Nanobody replacements against a VapB-type antitoxin

The target is a VapB-type antitoxin from Vulcanisaeta.

Target sequence: MSIDIPEEIRRIVEEITINKLSDIKGKTETLSFVDSVIEELRKRGINLNDDLEAMVRPYIVDILWTLRKRGTVSMDDDLLHFSVTKQGS

Starting nanobody, numbered sequentially along its chain: QVQLQESGGGLVQAGGSLRLSCAASGSLSGDLFMGWYRQAPGKEREFVAAITSFGSTLYRDSVKGRFTISRDNAKNTVYLQMNSLKPEDTAVYYCAALLYEGGGPYDYWGQGTQVTVSS

Predicted starting complex, target first:
């Protein structure tokens, strides 16, 4: 049975993810990006126990793939790299 | 430690349908995504479809609208519904999973299941 991510944590994860995406230039490793979001959460004082982290990591991936469907993110065929593609860039 | 087992492959006429299943043995807690790749003779393995534990999906452009990936987290099983099959879909289809464990990512692959689409 999976642990639900508390709503306040989900909103913070979404905020950090979007903010970090705005700084991306070029091809980026998905797993390194996920790590950077986790690290930022810890820097903000959010206590991620193992169970919560196990849900937050795939949630970050889920956000990226949602943005891929909207055209904001482009994923390589290996699903391990992505780049940011803003409309009108 | 995770083991993946594909099933549901076979021979089908063009325009037909198949449903592939991938059952995971072991814990999938913390999987980043699961999905399907395929490899035709003489070609490189290519991405087909993937799904996260939260339900977001990705598809190779050439299969969008024809293939649907889904998962049942309670059964640790991922499905690929393949409709409107074409001869160019002929390949060995591999299930894959990317997990974080032991502080690092690990990818797991099944043995593959053959899909053959005759004209």
């Amino acid at each position: 049975m999976s642990i639900d991510i508390p709503e306040e944590i989900r909103r913070i994860v979404e905020e950090i993810t979007i903010n970090k995406l705005s700084d991306i230039k070029g091809k980026t490793e998905t797993l390194s990006f996920v790590d950077s979001v986790i690290e930022e959460l810890r820097k903000r004082g959010i206590n991620l126990n193992d169970d919560l982290e196990a849900m937050v990591r795939p949630y970050i991936v889920d956000i990226l793939w949602t943005l891929r469907k909207r055209g904001t993110v482009s994923m390589d065929d290996d699903l391990l790299h992505f780049s940011v593609t803003k409309q009108g860039s | 430690q995770v083991q993946l087992q594909e099933s549901g492959g076979g021979l089908v006429q063009a325009g037909g349908s198949l449903r592939l299943s991938c059952a995971a043995s072991g814990s999938l807690s913390g999987d980043l995504f699961m999905g399907w790749y395929r490899q035709a003779p003489g070609k490189e393995r290519e991405f087909v479809a993937a799904i996260t534990s939260f339900g977001s999906t990705l598809y190779r452009d050439s299969v969008k609208g024809r293939f649907t990936i889904s998962r049942d987290n309670a059964k640790n099983t991922v499905y690929l519904q393949m409709n409107s099959l074409k001869p160019e879909d002929t390949a060995v289809y591999y299930c894959a999973a990317l997990l974080y464990e032991g502080g690092g990512p690990y990818d797991y692959w099944g043995q593959g299941t053959q899909v053959t689409v005759s004209s």

All structures and outcomes here are computed predictions, and none has been tested by experiment.

Problem: In the binder's CDR3, P105 rests against target L31. What does P105→Y do?

Solution: It is predicted to strengthen binding, and this mutant becomes the current lead. Tyrosine keeps the contact with target L31 and hydrogen-bonds to target D35 and R57. These bonds probably outweigh the packing that binder L32 loses against target R57 and P58.

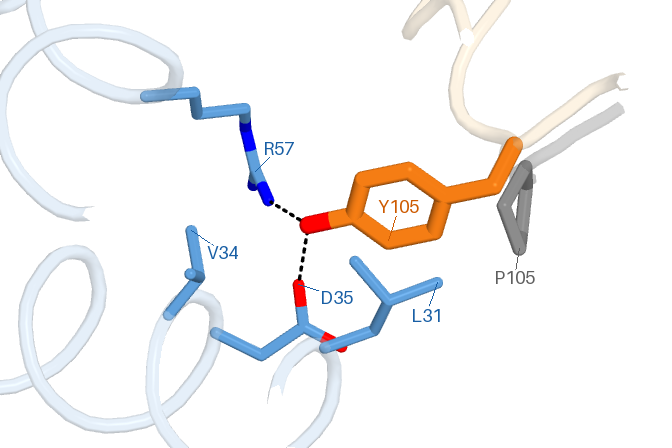
P105→Y is shown with the old side chain in gray, the new one in orange and target L31, V34, D35 and R57 in blue. Dashes in these pictures mark polar contacts in a single prediction; the discussion ignores those that don't recur across predictions.

Problem: Binder F33 in CDR1 touches target W65 and L79. Binder S56 in CDR2 also meets W65, and hydrogen-bonds to target D62 and T66. How do F33→Y and S56→K fare together?

Solution: The pair is expected to hurt and is dropped. Y33 keeps the old ring's partners, while K56 lies against target D62, W65 and T66 without serine's hydrogen bonds. That makes lysine the likelier cause, though this mutant cannot separate the two.

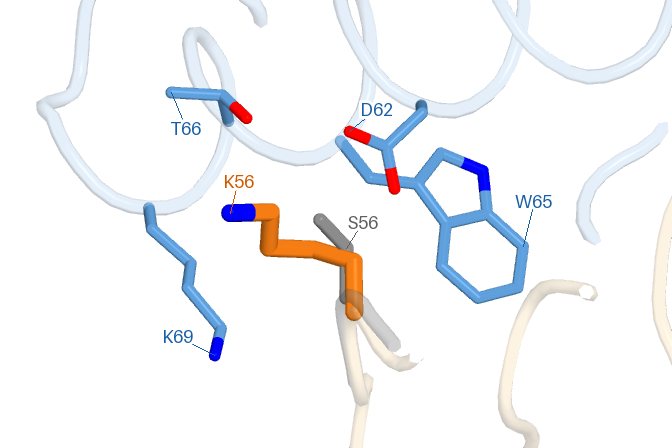
S56→K appears beside target D62, W65, T66 and K69.

Problem: What if F33→N puts a small amide in place of the binder ring that touches target W65 and L79?

Solution: This is predicted to be very harmful, and no reliable bound arrangement emerges. Asparagine is probably too short and polar to cover those two hydrophobic side chains.

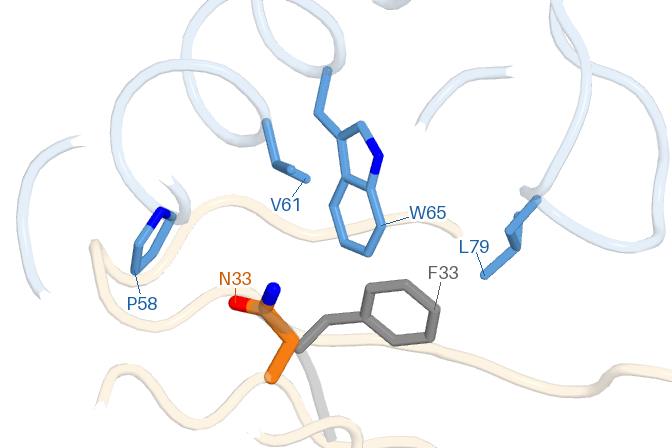
F33→N is laid onto the current lead's pose, near target P58, V61, W65 and L79.

Problem: Binder L32 in CDR1 contacts target V61, and binder F54 in CDR2 sits among target I5, P58, Y59 and D62. What follows from L32→W with F54→Y?

Solution: The mutant is predicted to bind far more weakly, and its placement is uncertain. Tryptophan's bulk or tyrosine's added hydroxyl may fit poorly, but neither can be singled out.

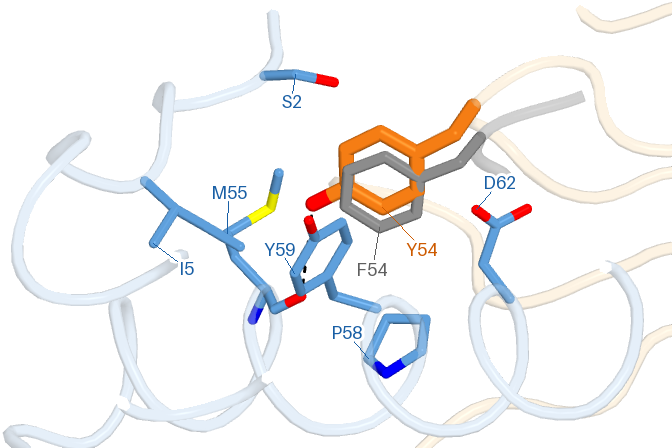
F54→Y is shown with target I5, M55, P58, Y59 and D62.

Problem: F54→S trades the binder's ring against target I5, P58, Y59 and D62 for a small polar side chain. What is the effect?

Solution: It is expected to hurt badly, leaving no dependable model of the complex. Serine presumably cannot supply the broad nonpolar surface that this patch favors.

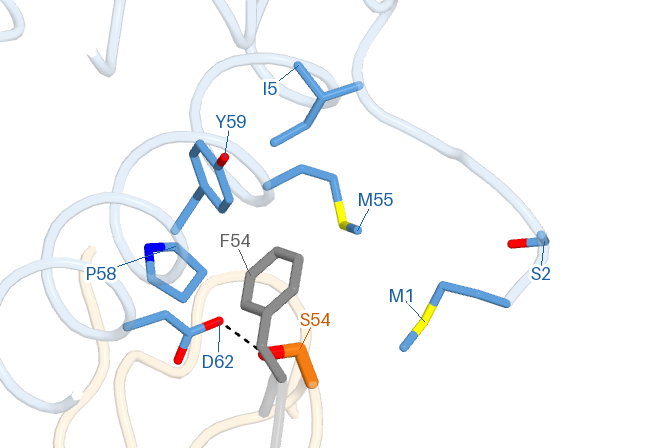
Target I5, M55, P58, Y59 and D62 surround F54→S.

Problem: Binder S56 hydrogen-bonds to target D62 and T66. What does S56→K do by itself?

Solution: It is predicted to weaken binding, so the current lead stands. Lysine still bonds to target T66, but both the side-chain and backbone bonds to target D62 disappear, and no salt bridge forms. Serine's close fit seems to matter more than an opposite charge near this aspartate.

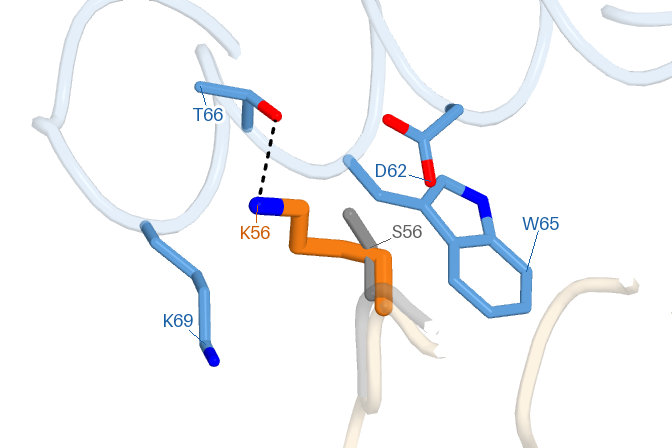
The single replacement S56→K is drawn with target D62, W65, T66 and K69.

Problem: In CDR2, binder T52 and S56 both hydrogen-bond to target D62 and touch target W65. How does the nonpolar pair T52→V and S56→I perform?

Solution: Much weaker binding is predicted. Both new residues touch target D62 and W65, but neither makes a hydrogen bond. Covering a carboxylate while removing its polar partners is probably costly, although each replacement's share is unknown.

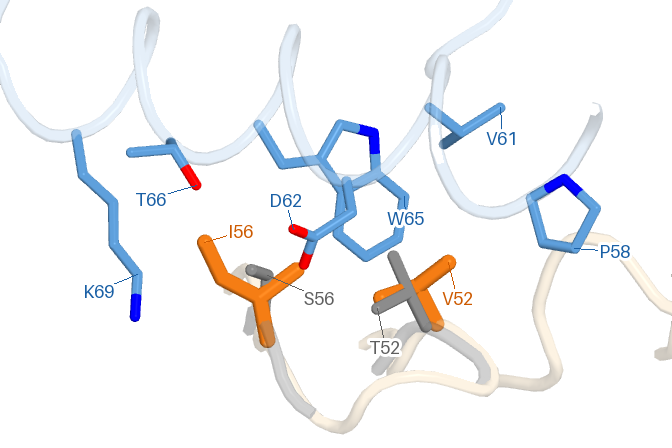
T52→V and S56→I appear with target D62, W65, T66 and K69.

Problem: Binder F54 lies against target I5, P58, Y59 and D62. What happens with F54→G, which leaves this position without a side chain?

Solution: It is predicted to weaken binding greatly, and the modelled complex is too uncertain to show new contacts. Glycine offers nothing in place of the ring's packing and may also loosen the loop. Together with the serine mutant, this suggests that the ring is an important anchor.

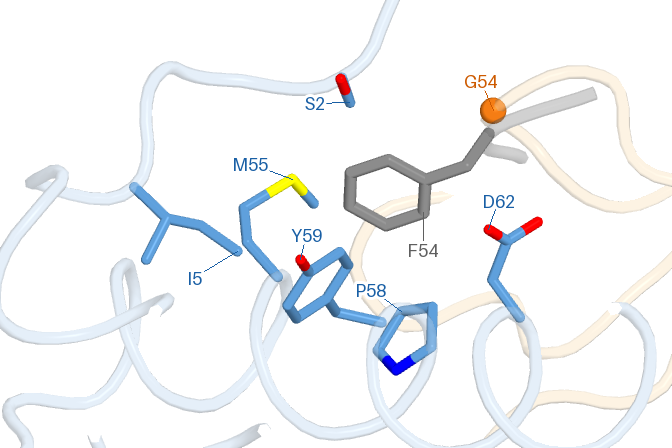
F54→G is superimposed on the current lead's pose, among target I5, M55, P58, Y59 and D62.

Problem: Binder T52 packs against target D62 and W65 and hydrogen-bonds to the aspartate. What about T52→L alone?

Solution: The replacement is predicted to be very harmful. Leucine reaches target V61 and W65 but gives up the D62 bond, while binder F33 and A50 lose touch with target W65. The missing hydroxyl and the extra bulk may both contribute.

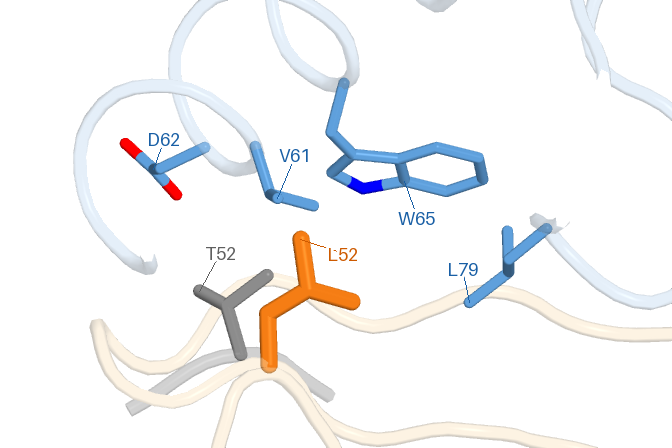
T52→L is shown near target V61, D62, W65 and L79.

Problem: T52→R puts a positive charge where the binder's threonine bonds to target D62. How does this mutant compare with the current lead?

Solution: It is predicted to bind far more weakly. Arginine forms a salt bridge with target D62 and bonds to the backbone of target P58, yet binder F54 loses its packing on target P58, Y59 and D62. The long side chain apparently gains contacts at its neighbor's expense.

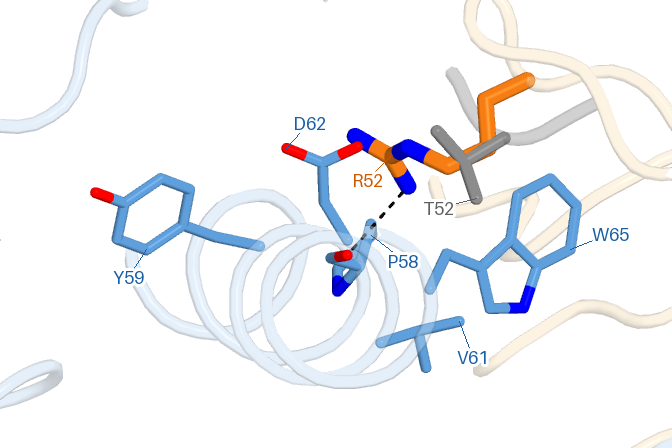
Target P58, Y59, V61, D62 and W65 are drawn around T52→R.

Problem: In CDR2, binder S53 only grazes target P58, while binder L58 lies against target W65 and R68. What comes of S53→L with L58→K?

Solution: The pair is predicted to be helpful, and both replacements enter the current lead. L53 packs against target M55 and P58. Binder K58 retains leucine's partners, adds target M75 and L79, and forms a salt bridge with target D77. Added nonpolar contact and charge pairing are both plausible reasons, and the credit cannot be divided here.

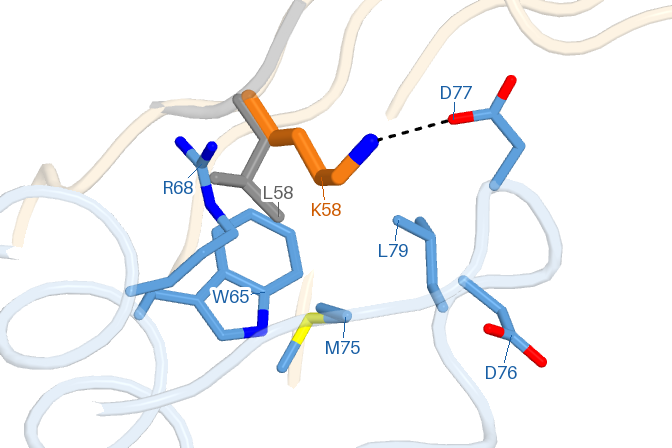
L58→K appears with target W65, R68, M75, D77 and L79.

Problem: Binder L28 in CDR1 has only marginal contact with target M1, and binder T52 meets target D62 and W65. What do L28→Y and T52→Y do together?

Solution: They are expected to hurt greatly, and the binder cannot be placed with confidence. Crowding at position 52 would agree with the leucine and arginine mutants, but a role for Y28 remains possible.

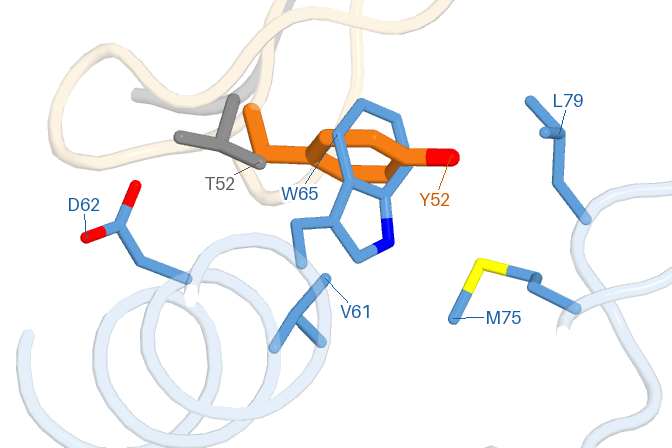
T52→Y is overlaid on the current lead's pose, beside target V61, D62, W65, M75 and L79.

Problem: Binder G30 in CDR1 skims target M1, A54 and P58. What happens with G30→W?

Solution: It is predicted to be harmless but to offer no clear gain, so it is not kept. Tryptophan settles against target M1 and A54. There seems to be room for a ring here, yet added contact need not improve a design.

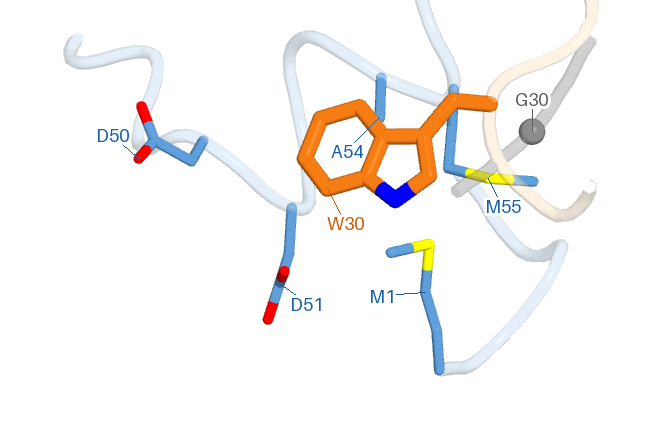
G30→W is shown with target M1, D50, D51, A54 and M55.

Problem: Binder D31, also in CDR1, lies at the fringe of target P58. What does D31→M change?

Solution: This mutant is predicted to bind more tightly and becomes the current lead. Methionine itself hardly meets the target, so its own contacts do not explain the gain. Elsewhere, binder G30 gains a backbone hydrogen bond with target A54, binder F33 reaches target L80, and binder L53 reaches target M1. The benefit may come from a small adjustment of the loops.

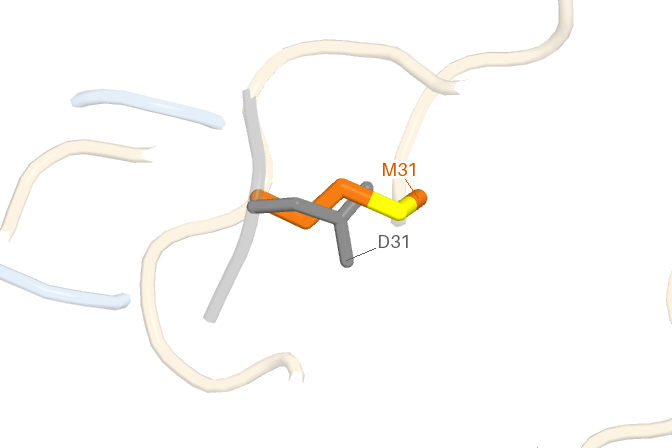
D31→M is shown with no target residue close enough to draw.

Problem: Binder Y105 touches target L31 and hydrogen-bonds to target D35 and R57. How does Y105→W fare?

Solution: It is predicted to weaken binding sharply. Tryptophan keeps the contact with target L31 but makes neither bond. As with the original proline, packing alone appears to be worth less than packing with a well-placed hydroxyl.

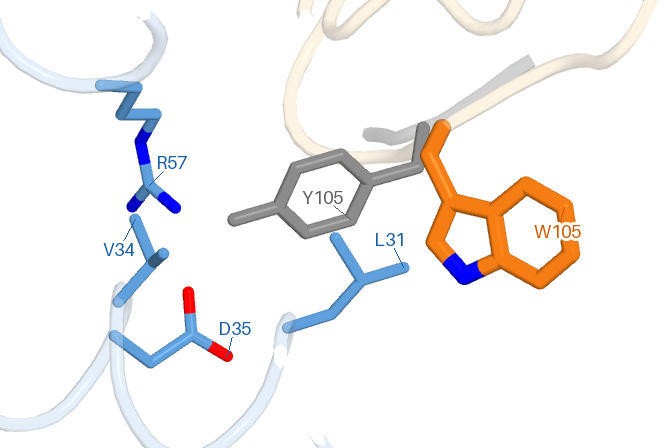
Y105→W appears beside target L31, V34, D35 and R57.

Problem: Binder I51 in CDR2 makes only glancing contact with target W65. What is the effect of I51→Y?

Solution: The replacement is expected to hurt. Tyrosine is just as peripheral, and the contacts offer no explanation for the loss.

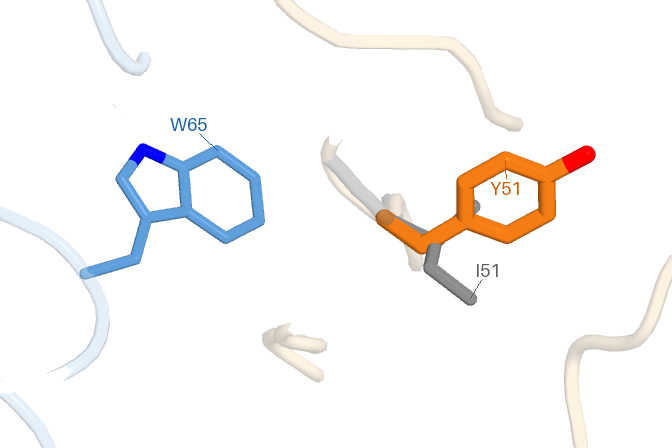
I51→Y is drawn with target W65.

Problem: In the current lead, Y100 of CDR3 lies against target E53 and R57 and hydrogen-bonds to E53. What does Y100→K do?

Solution: It is predicted to be very harmful. Lysine loses target E53 and brings its positive charge close to target R57, and the contacts that arrived with D31→M vanish. Repulsion and the loss of the ring are both likely causes.

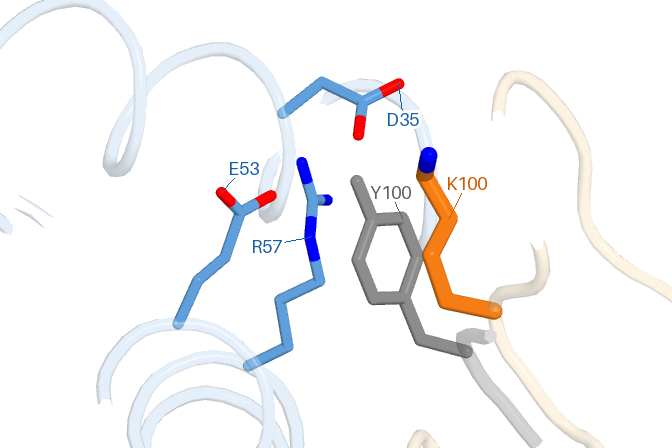
Y100→K is shown near target D35, E53 and R57.

Problem: Binder L53 now touches target M1, M55 and P58. What follows from L53→V?

Solution: The mutant is predicted to bind much more weakly. Valine reaches only target P58, and several other contacts go, including the bond between binder G30 and target A54. Since both side chains are nonpolar, leucine's extra length probably makes the difference.

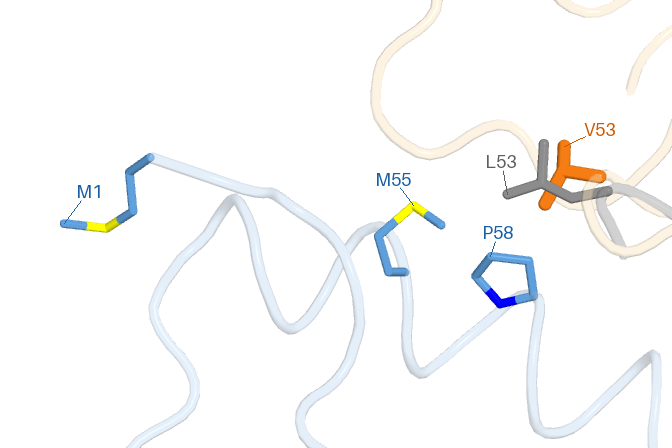
L53→V appears with target M1, M55 and P58.

Problem: Binder F33 covers target W65, L79 and L80, and binder S56 bonds to target D62 and T66. How do F33→M and S56→Y perform together?

Solution: They are expected to hurt severely and are not kept. M33 retains only target L79. Y56 bonds to target T66 and touches target K69, but neither it nor binder T52 bonds to target D62. Thinner packing and a broken polar network may both be responsible.

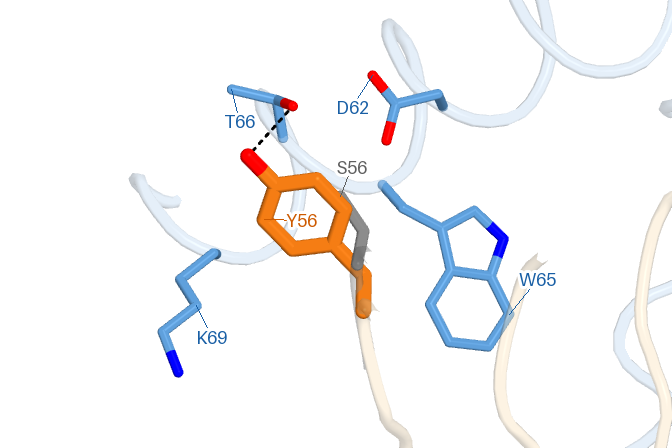
S56→Y is drawn beside target D62, W65, T66 and K69.

The best design overall carries D31→M, S53→L, L58→K and P105→Y. It is predicted to bind far more tightly than the starting nanobody, with a confidently modelled interface.

Final sequence: QVQLQESGGGLVQAGGSLRLSCAASGSLSGMLFMGWYRQAPGKEREFVAAITLFGSTKYRDSVKGRFTISRDNAKNTVYLQMNSLKPEDTAVYYCAALLYEGGGYYDYWGQGTQVTVSS

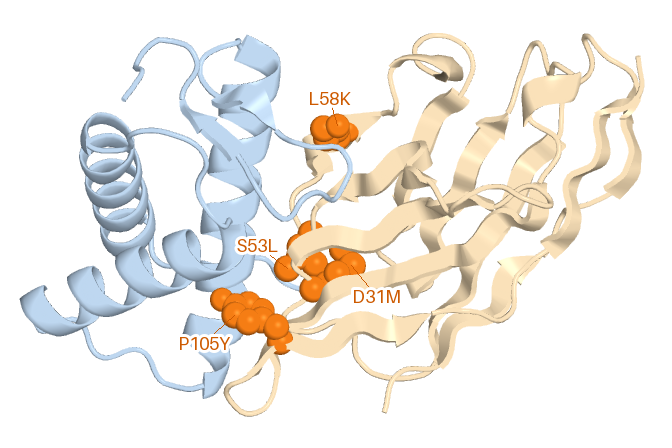
The whole final complex shows the target in pale blue, the binder in pale orange and the side chains that differ from the start as orange spheres.

The predictions favor a binder that surrounds target D62 with small hydrogen-bonding residues, T52 and S56, and covers the nearby nonpolar surface. That cover comes from phenylalanine at binder position 33 against target W65, L79 and L80, phenylalanine at 54 against the patch around target I5, P58 and Y59, and leucine at 53, long enough to reach target M1 and M55.

They also favor tyrosines at binder positions 100 and 105, which combine packing with hydrogen bonds among target D35, E53 and R57. Binder K58 pairs with target D77, though it is never tested alone, and binder M31 seems to help indirectly. The changes to avoid, by these predictions, are bulkier side chains at binder positions 52 and 56, small ones at 33, 53 and 54, loss of the hydroxyl-bearing ring at 105, and a positive charge beside target R57.